# Fitting a helical minibinder to an Alteromonadaceae aldolase

A site that mixes hydrophobic side chains with histidines and exposed backbone poses a double problem: a binder has to cover nonpolar surface while accommodating polar groups that would otherwise bond to water. Here the site belonged to 2,4-dihydroxyhept-2-ene-1,7-dioic acid aldolase from Alteromonadaceae, and the binder was a 67-residue miniprotein.

Target sequence, possibly a single domain: MLGIVFTSLIDMLEEKVSPEFADDVIMEAELENDGAYTAVGYYPFEEMQRLLGVLVEKTGKSANELLYDFGYYLFGKLATVHSDVLANTNGMLDMLMHLDGDIHVQVKKLYPDADLPRFKVLSRTDTAMRLQYYSERELYPLAEGLMDAAAAYYNCKLERETHQLDTPHTYEFSISLVS

Starting binder sequence: MFEALSKEEISRLSFEELLEYYLEFLRFVDEEARSGGEDSREIEREVREAFSDSNPYLIAFDMYQAL

The predicted pose of the binder on its target:
């Protein structure tokens, strides 16, 4: 998992709760690097699981709730979104098409040992998409938060359903634009 | 050493080159956040504006790497 995901989680805890709370979560997660992540470093997903486990214990929120809230926050923190620059008019569905494409090939070249997600666009219309998501991480609530924040960025209203498929670690997002 | 590209220069990049440039930019922001000042934030703002036409691919990349 890219280090910017970890630094964004730590930033969220500092902003939403306090620097002291973020330090407590890092300490209790027993991370080998003591939370010293670099944005472009690649780190084990197990470290994210430790942080989330501590957050469940300390907040009483479910992992799904925490992942959704983080996904919504994370979209706003990412370098391409956090600016005064206006969004391109390519639309929400055009952006999502890139998940089923060249990005996987490029990320695998950069991080050849990474456990990477797989996306497949099953169908698309002018206003709807069925998007398959496979990952052993099973981060579908994080994806839901990211998609809802992206829809706000594209100034569109998103209706979505998430369905777990019979294939292990596989989910389908049914997405409709309503505006 | 980070070299900021213009909007026109970014528009000529392949997706592979665009992604490599984006990762260099993220490294610059991360390093400057530890030691940088107001000048670094000005460069960051300028570069984010220059990405505007490449935004959908980079947004999808950002989502992909988190999942």

All structures and binding effects were computed, not measured. The binder faced the target with its second and third helices and its C-terminus. Each mutant was made from the running best and compared with it.

## 1. R48K

The binder bearing R48K outperformed the starting design in the prediction. In helix 3, Arg48 had touched the target's Ala79 and hydrogen-bonded to its backbone. The shorter lysine bonded to the backbone of Thr80 instead and lay against Val81. Binder Tyr22 gained a hydrogen bond to target His82, although binder Asp30 lost one to Ala39. Lysine's reach may have suited this spot better, and R48K was carried forward.

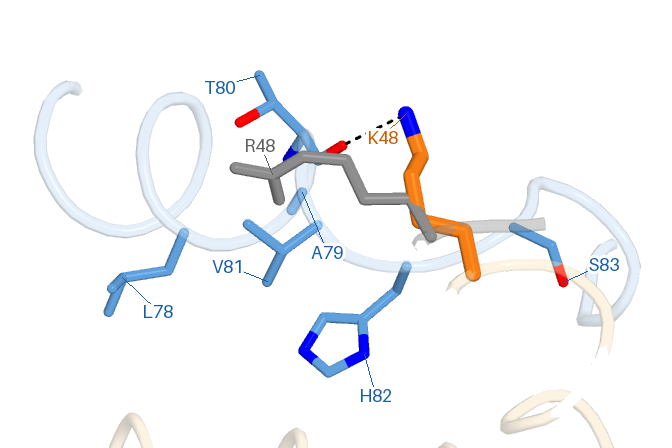
R48K beside target Ala79, Thr80 and Val81, with the old side chain gray, the new one orange and target residues blue. In every panel, a dashed line is a polar contact in that particular model; the text follows the consensus of the predictions, so the two can differ.

## 2. L67Y

With L67Y, the predicted hold on the target loosened greatly. The terminal Leu67 had nestled among target Phe119, Tyr133, Leu142, Ala143 and Leu146. The mutant could not be placed reliably, so its contacts were unknown; the pocket plausibly lacked room for an aromatic ring.

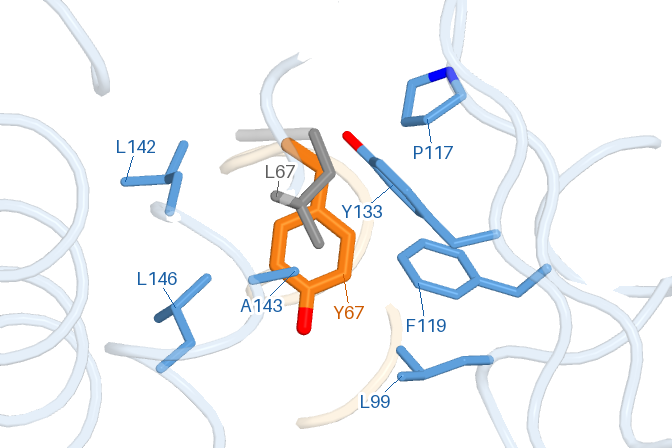
L67Y among target Phe119, Tyr133, Leu142 and Leu146.

## 3. M63V

M63V was a neutral change in the prediction and was not retained. Met63, in helix 3, had reached target Met95, Leu96, Leu146 and Met147, whereas valine leaned on Phe75. This nonpolar region apparently accepted more than one way of packing.

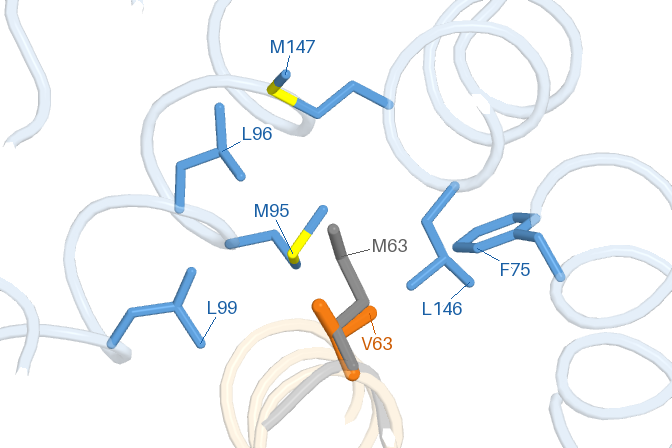
M63V near target Phe75, Met95 and Leu146.

## 4. L23H

The binder bearing L23H was predicted to underperform the running best by a wide margin. Both side chains touched target Val40 from helix 2, and binder Leu67 lost a backbone hydrogen bond to target Ser135. The contacts explained little, but a polar imidazole may have been a poor partner for valine.

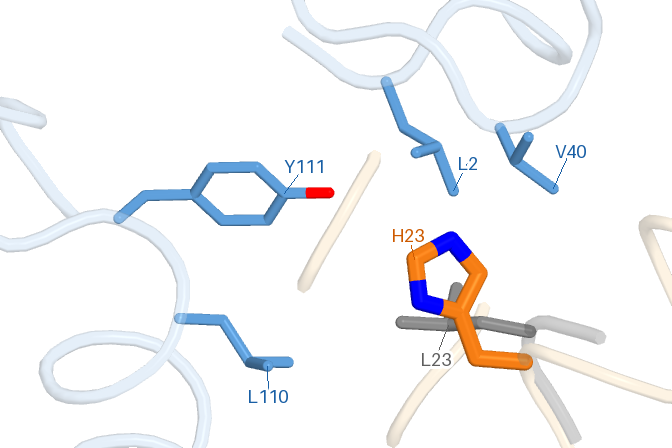
L23H near target Leu2, Val40 and Leu110.

## 5. D30E

With D30E, the modelled hold on the target tightened. Asp30, in helix 2, had merely rested against target Ala39. Glutamate also touched Thr38 and restored the hydrogen bond to the Ala39 backbone, probably because its extra methylene brought the carboxylate within reach. R48K/D30E became the running best.

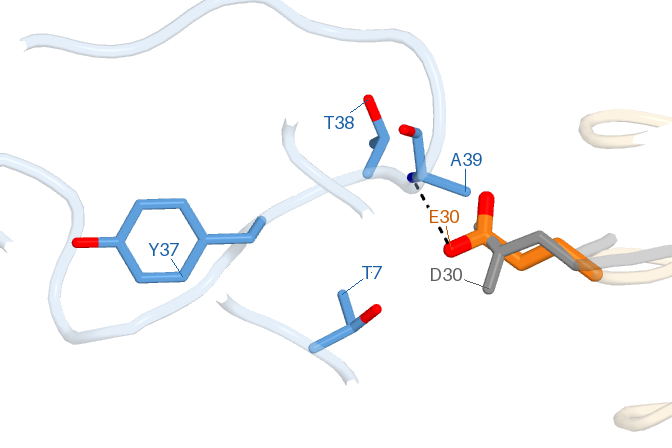
D30E beside target Thr38 and Ala39.

## 6. L26M

L26M was a predicted setback. Leu26, in helix 2, had bridged target Ile4 and Val81; methionine kept only Ile4, and binder Leu23 lost touch with target Leu2. Branched leucine seemed to fill the gap better than a flexible, unbranched chain.

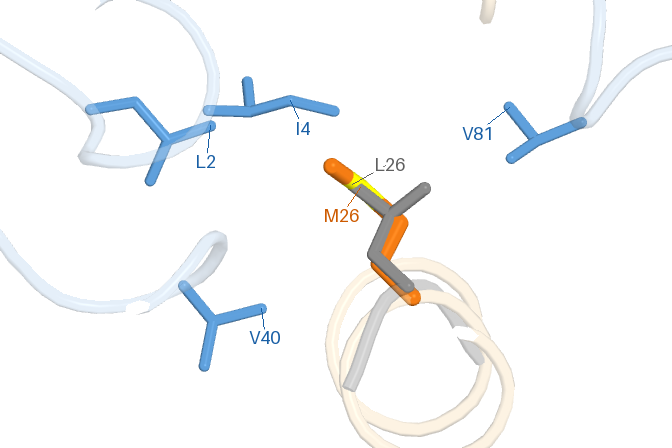
L26M near target Ile4 and Val81.

## 7. A60E

The binder bearing A60E fell far below the running best in the prediction. Ala60, in helix 3, had fitted against target Met95, His98 and Leu99. Glutamate hydrogen-bonded to His98 and touched Ile103, but left Met95 and Leu99. The new bond probably could not repay the cost of putting a larger, charged group in mostly nonpolar surroundings.

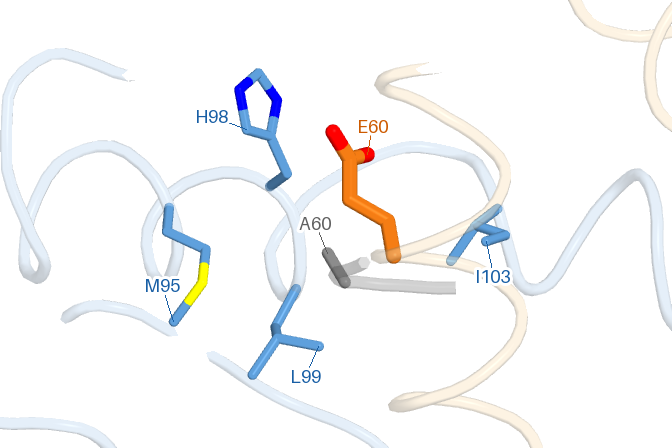
A60E among target Met95, His98, Leu99 and Ile103.

## 8. F15K

With F15K, the computed hold was essentially unchanged, and the substitution was not kept. Phe15, in helix 2, had touched target Asp102 and Gln106, while lysine met only Gln106. The ring apparently added little against these polar neighbors.

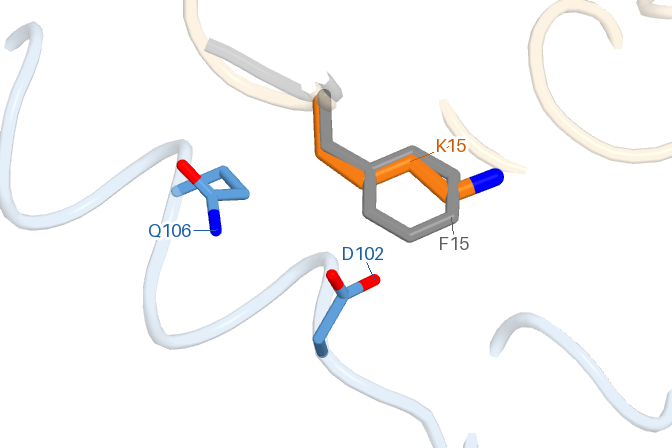
F15K beside target Asp102 and Gln106.

## 9. L23F

L23F was a setback in the prediction. Phenylalanine kept leucine's contacts with target Leu2 and Val40 and added Leu110, but binder Glu30 lost its packing against target Ala39. The bulkier ring may have nudged helix 2 out of its preferred position.

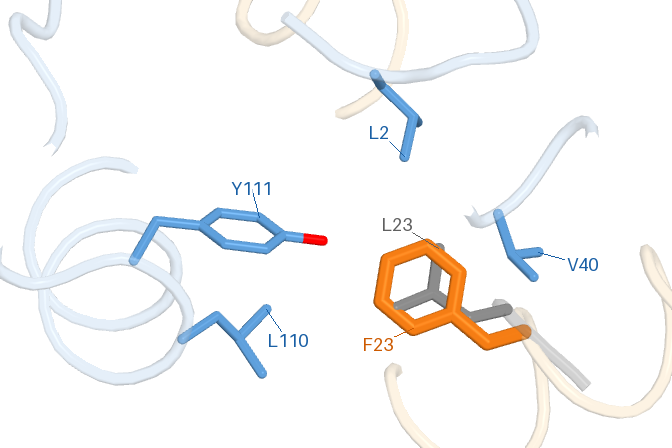
L23F near target Leu2, Val40 and Leu110.

## 10. A66G

The binder bearing A66G was predicted to underperform the running best. Ala66, late in helix 3, had only grazed the target, and glycine lost even the light contacts with target Leu74 and Leu146. Glycine's flexibility may also have frayed the helix next to binder Leu67.

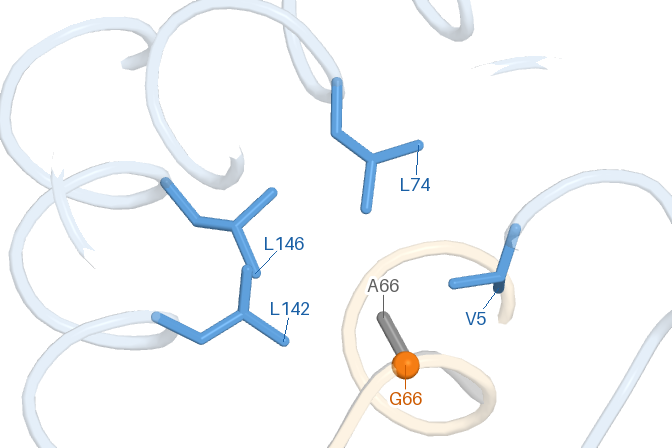
A66G near target Val5, Leu74, Leu142 and Leu146.

## 11. Y57I

With Y57I, the predicted hold stayed about the same, and tyrosine was retained. Both residues lay against target His98 and Ile103 from helix 3, suggesting that nonpolar bulk sufficed without a ring or hydroxyl.

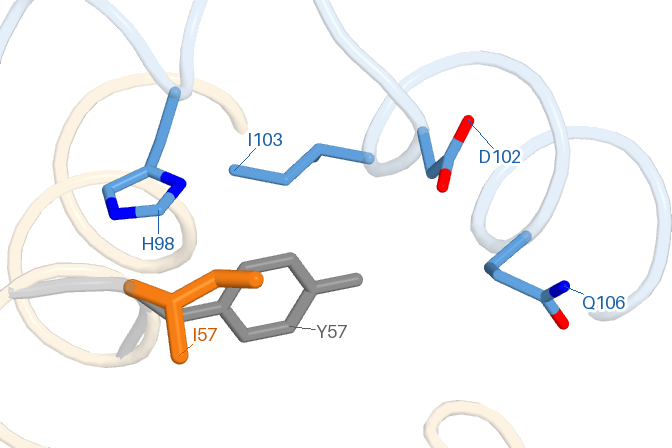
Y57I beside target His98 and Ile103.

## 12. L67Y

L67Y, now made on R48K/D30E, was again a large predicted setback. No trustworthy arrangement replaced leucine's fit between target Phe119, Tyr133 and their neighbors. The distant D30E substitution evidently did not compensate.

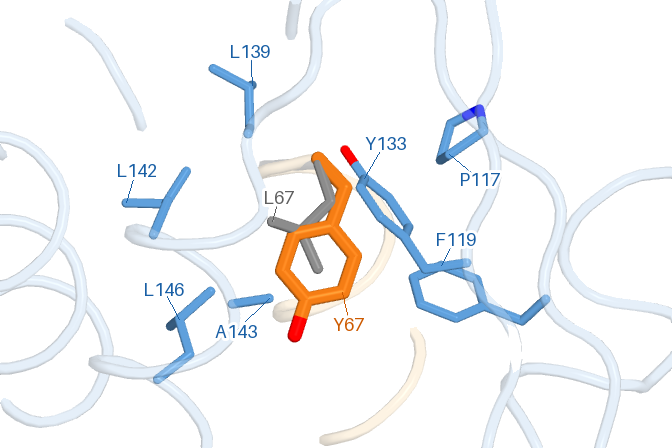
L67Y among target Phe119, Tyr133, Leu139 and Leu146.

## 13. A66W

The binder bearing A66W greatly underperformed the running best in the model. Where alanine had barely reached the target, tryptophan pressed on its Val5, Leu74, Leu78 and Leu146. However, binder Leu19, Tyr22 and Pro56 lost contacts, suggesting that making room for the indole disturbed the wider interface.

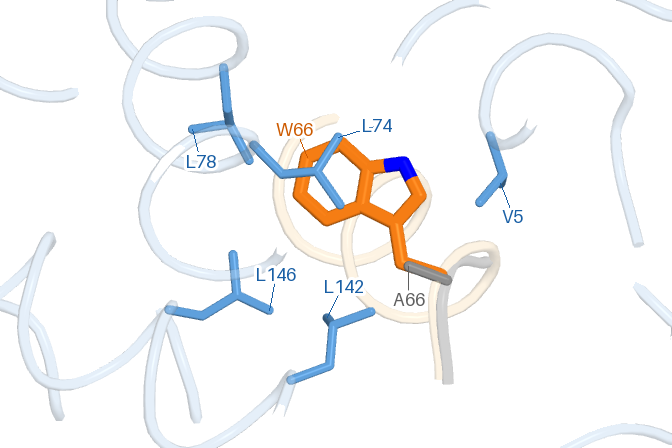
A66W among target Val5, Leu74, Leu78 and Leu146.

## 14. D62M

With D62M, the predicted hold loosened sharply. Asp62, in helix 3, had touched target Leu78 and hydrogen-bonded to His82. Methionine added packing with Leu2 and Ile4 but gave up that bond, and binder Tyr22 lost its own bond to His82. Extra nonpolar contact apparently could not replace the histidine's polar partners.

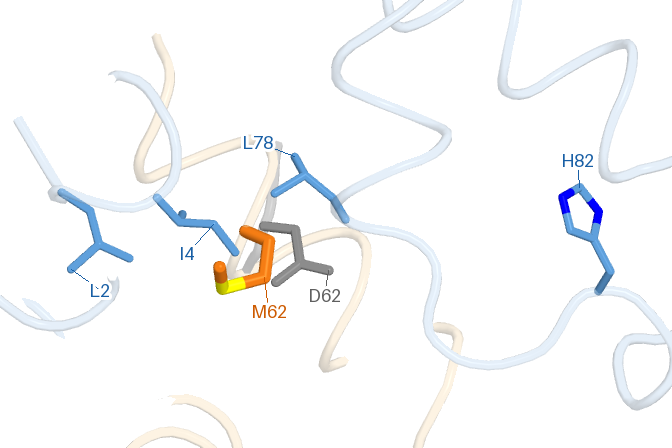
D62M near target Leu2, Ile4, Leu78 and His82.

## 15. L23A

L23A was a large computed setback. Leucine had covered target Leu2 and Val40, whereas alanine only brushed Val40. Together with L23H and L23F, this suggested a need for a hydrophobic side chain of about leucine's size.

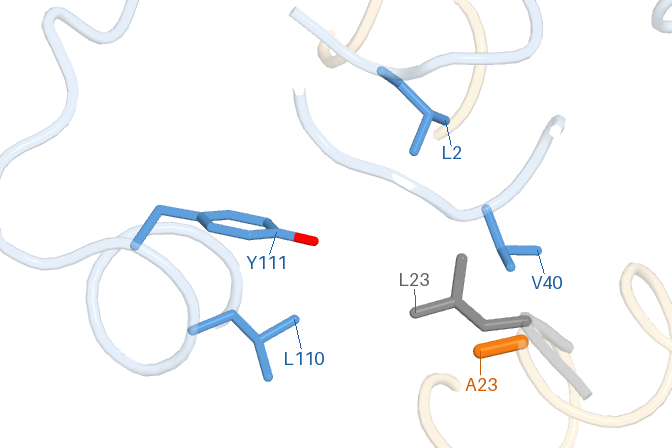
L23A near target Leu2 and Val40.

## 16. K48E

The binder bearing K48E was predicted to underperform the running best. Glutamate lay against target His82, giving up lysine's hydrogen bond to the Thr80 backbone and its contact with Val81. Lysine and arginine can donate a hydrogen bond to a backbone carbonyl while a carboxylate cannot, which may explain the loss.

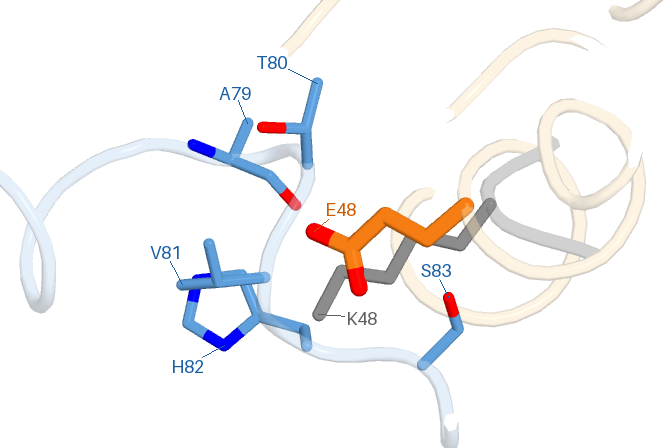
K48E beside target Thr80, Val81 and His82.

## 17. L67F

With L67F, the modelled hold loosened greatly. Phenylalanine kept most of leucine's contacts, trading target Leu142 for Pro117, while binder Phe15 and Leu23 lost packing elsewhere. These modest changes did not explain the size of the effect. Because tyrosine also fared poorly, the ring's bulk or shape was a likelier cause than polarity.

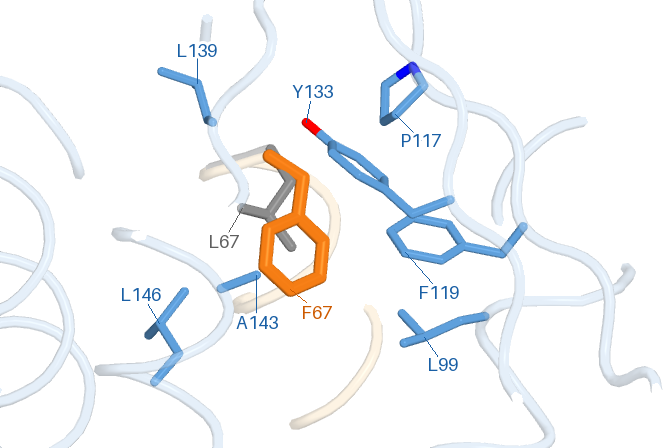
L67F among target Pro117, Phe119, Tyr133 and Leu146.

## The final design and its lessons

The overall best was R48K/D30E, which ranked far above the starting design and had a confidently predicted interface.

Final binder sequence: MFEALSKEEISRLSFEELLEYYLEFLRFVEEEARSGGEDSREIEREVKEAFSDSNPYLIAFDMYQAL

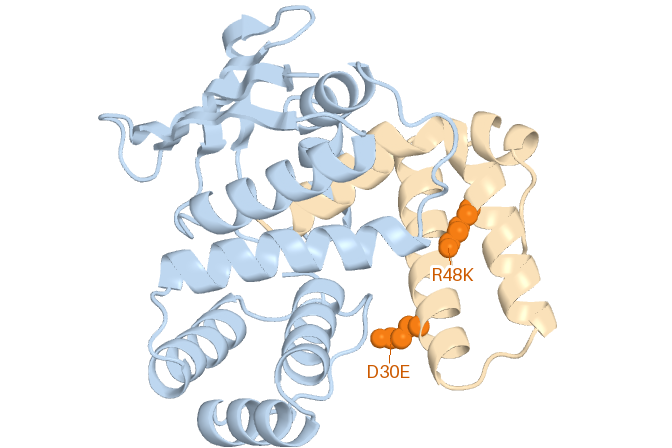
The final complex, with the target pale blue, the binder pale orange and the R48K/D30E side chains as orange spheres.

The predictions favored hydrophobic side chains matched in size to their sites. On the binder, this meant leucine at 67 for the target's Phe119 and Tyr133 pocket, at 23 against Leu2 and Val40, and at 26 between Ile4 and Val81, with small alanines at 60 and 66. Binder Tyr64 also packed extensively and hydrogen-bonded to target His104 and the Pro117 backbone, but its contribution was never tested.

Among polar residues, the predictions favored lysine at 48 for the target's Thr80 backbone, glutamate at 30 for its Ala39 backbone, and aspartate at 62 for its His82. Binder positions 15, 57 and 63 each tolerated the one alternative tried.

The changes to avoid, according to the predictions, were aromatic rings at 23, 66 or 67, glutamate at 48 or 60, methionine at 26 or 62, and trimming the side chain at 23 or 66.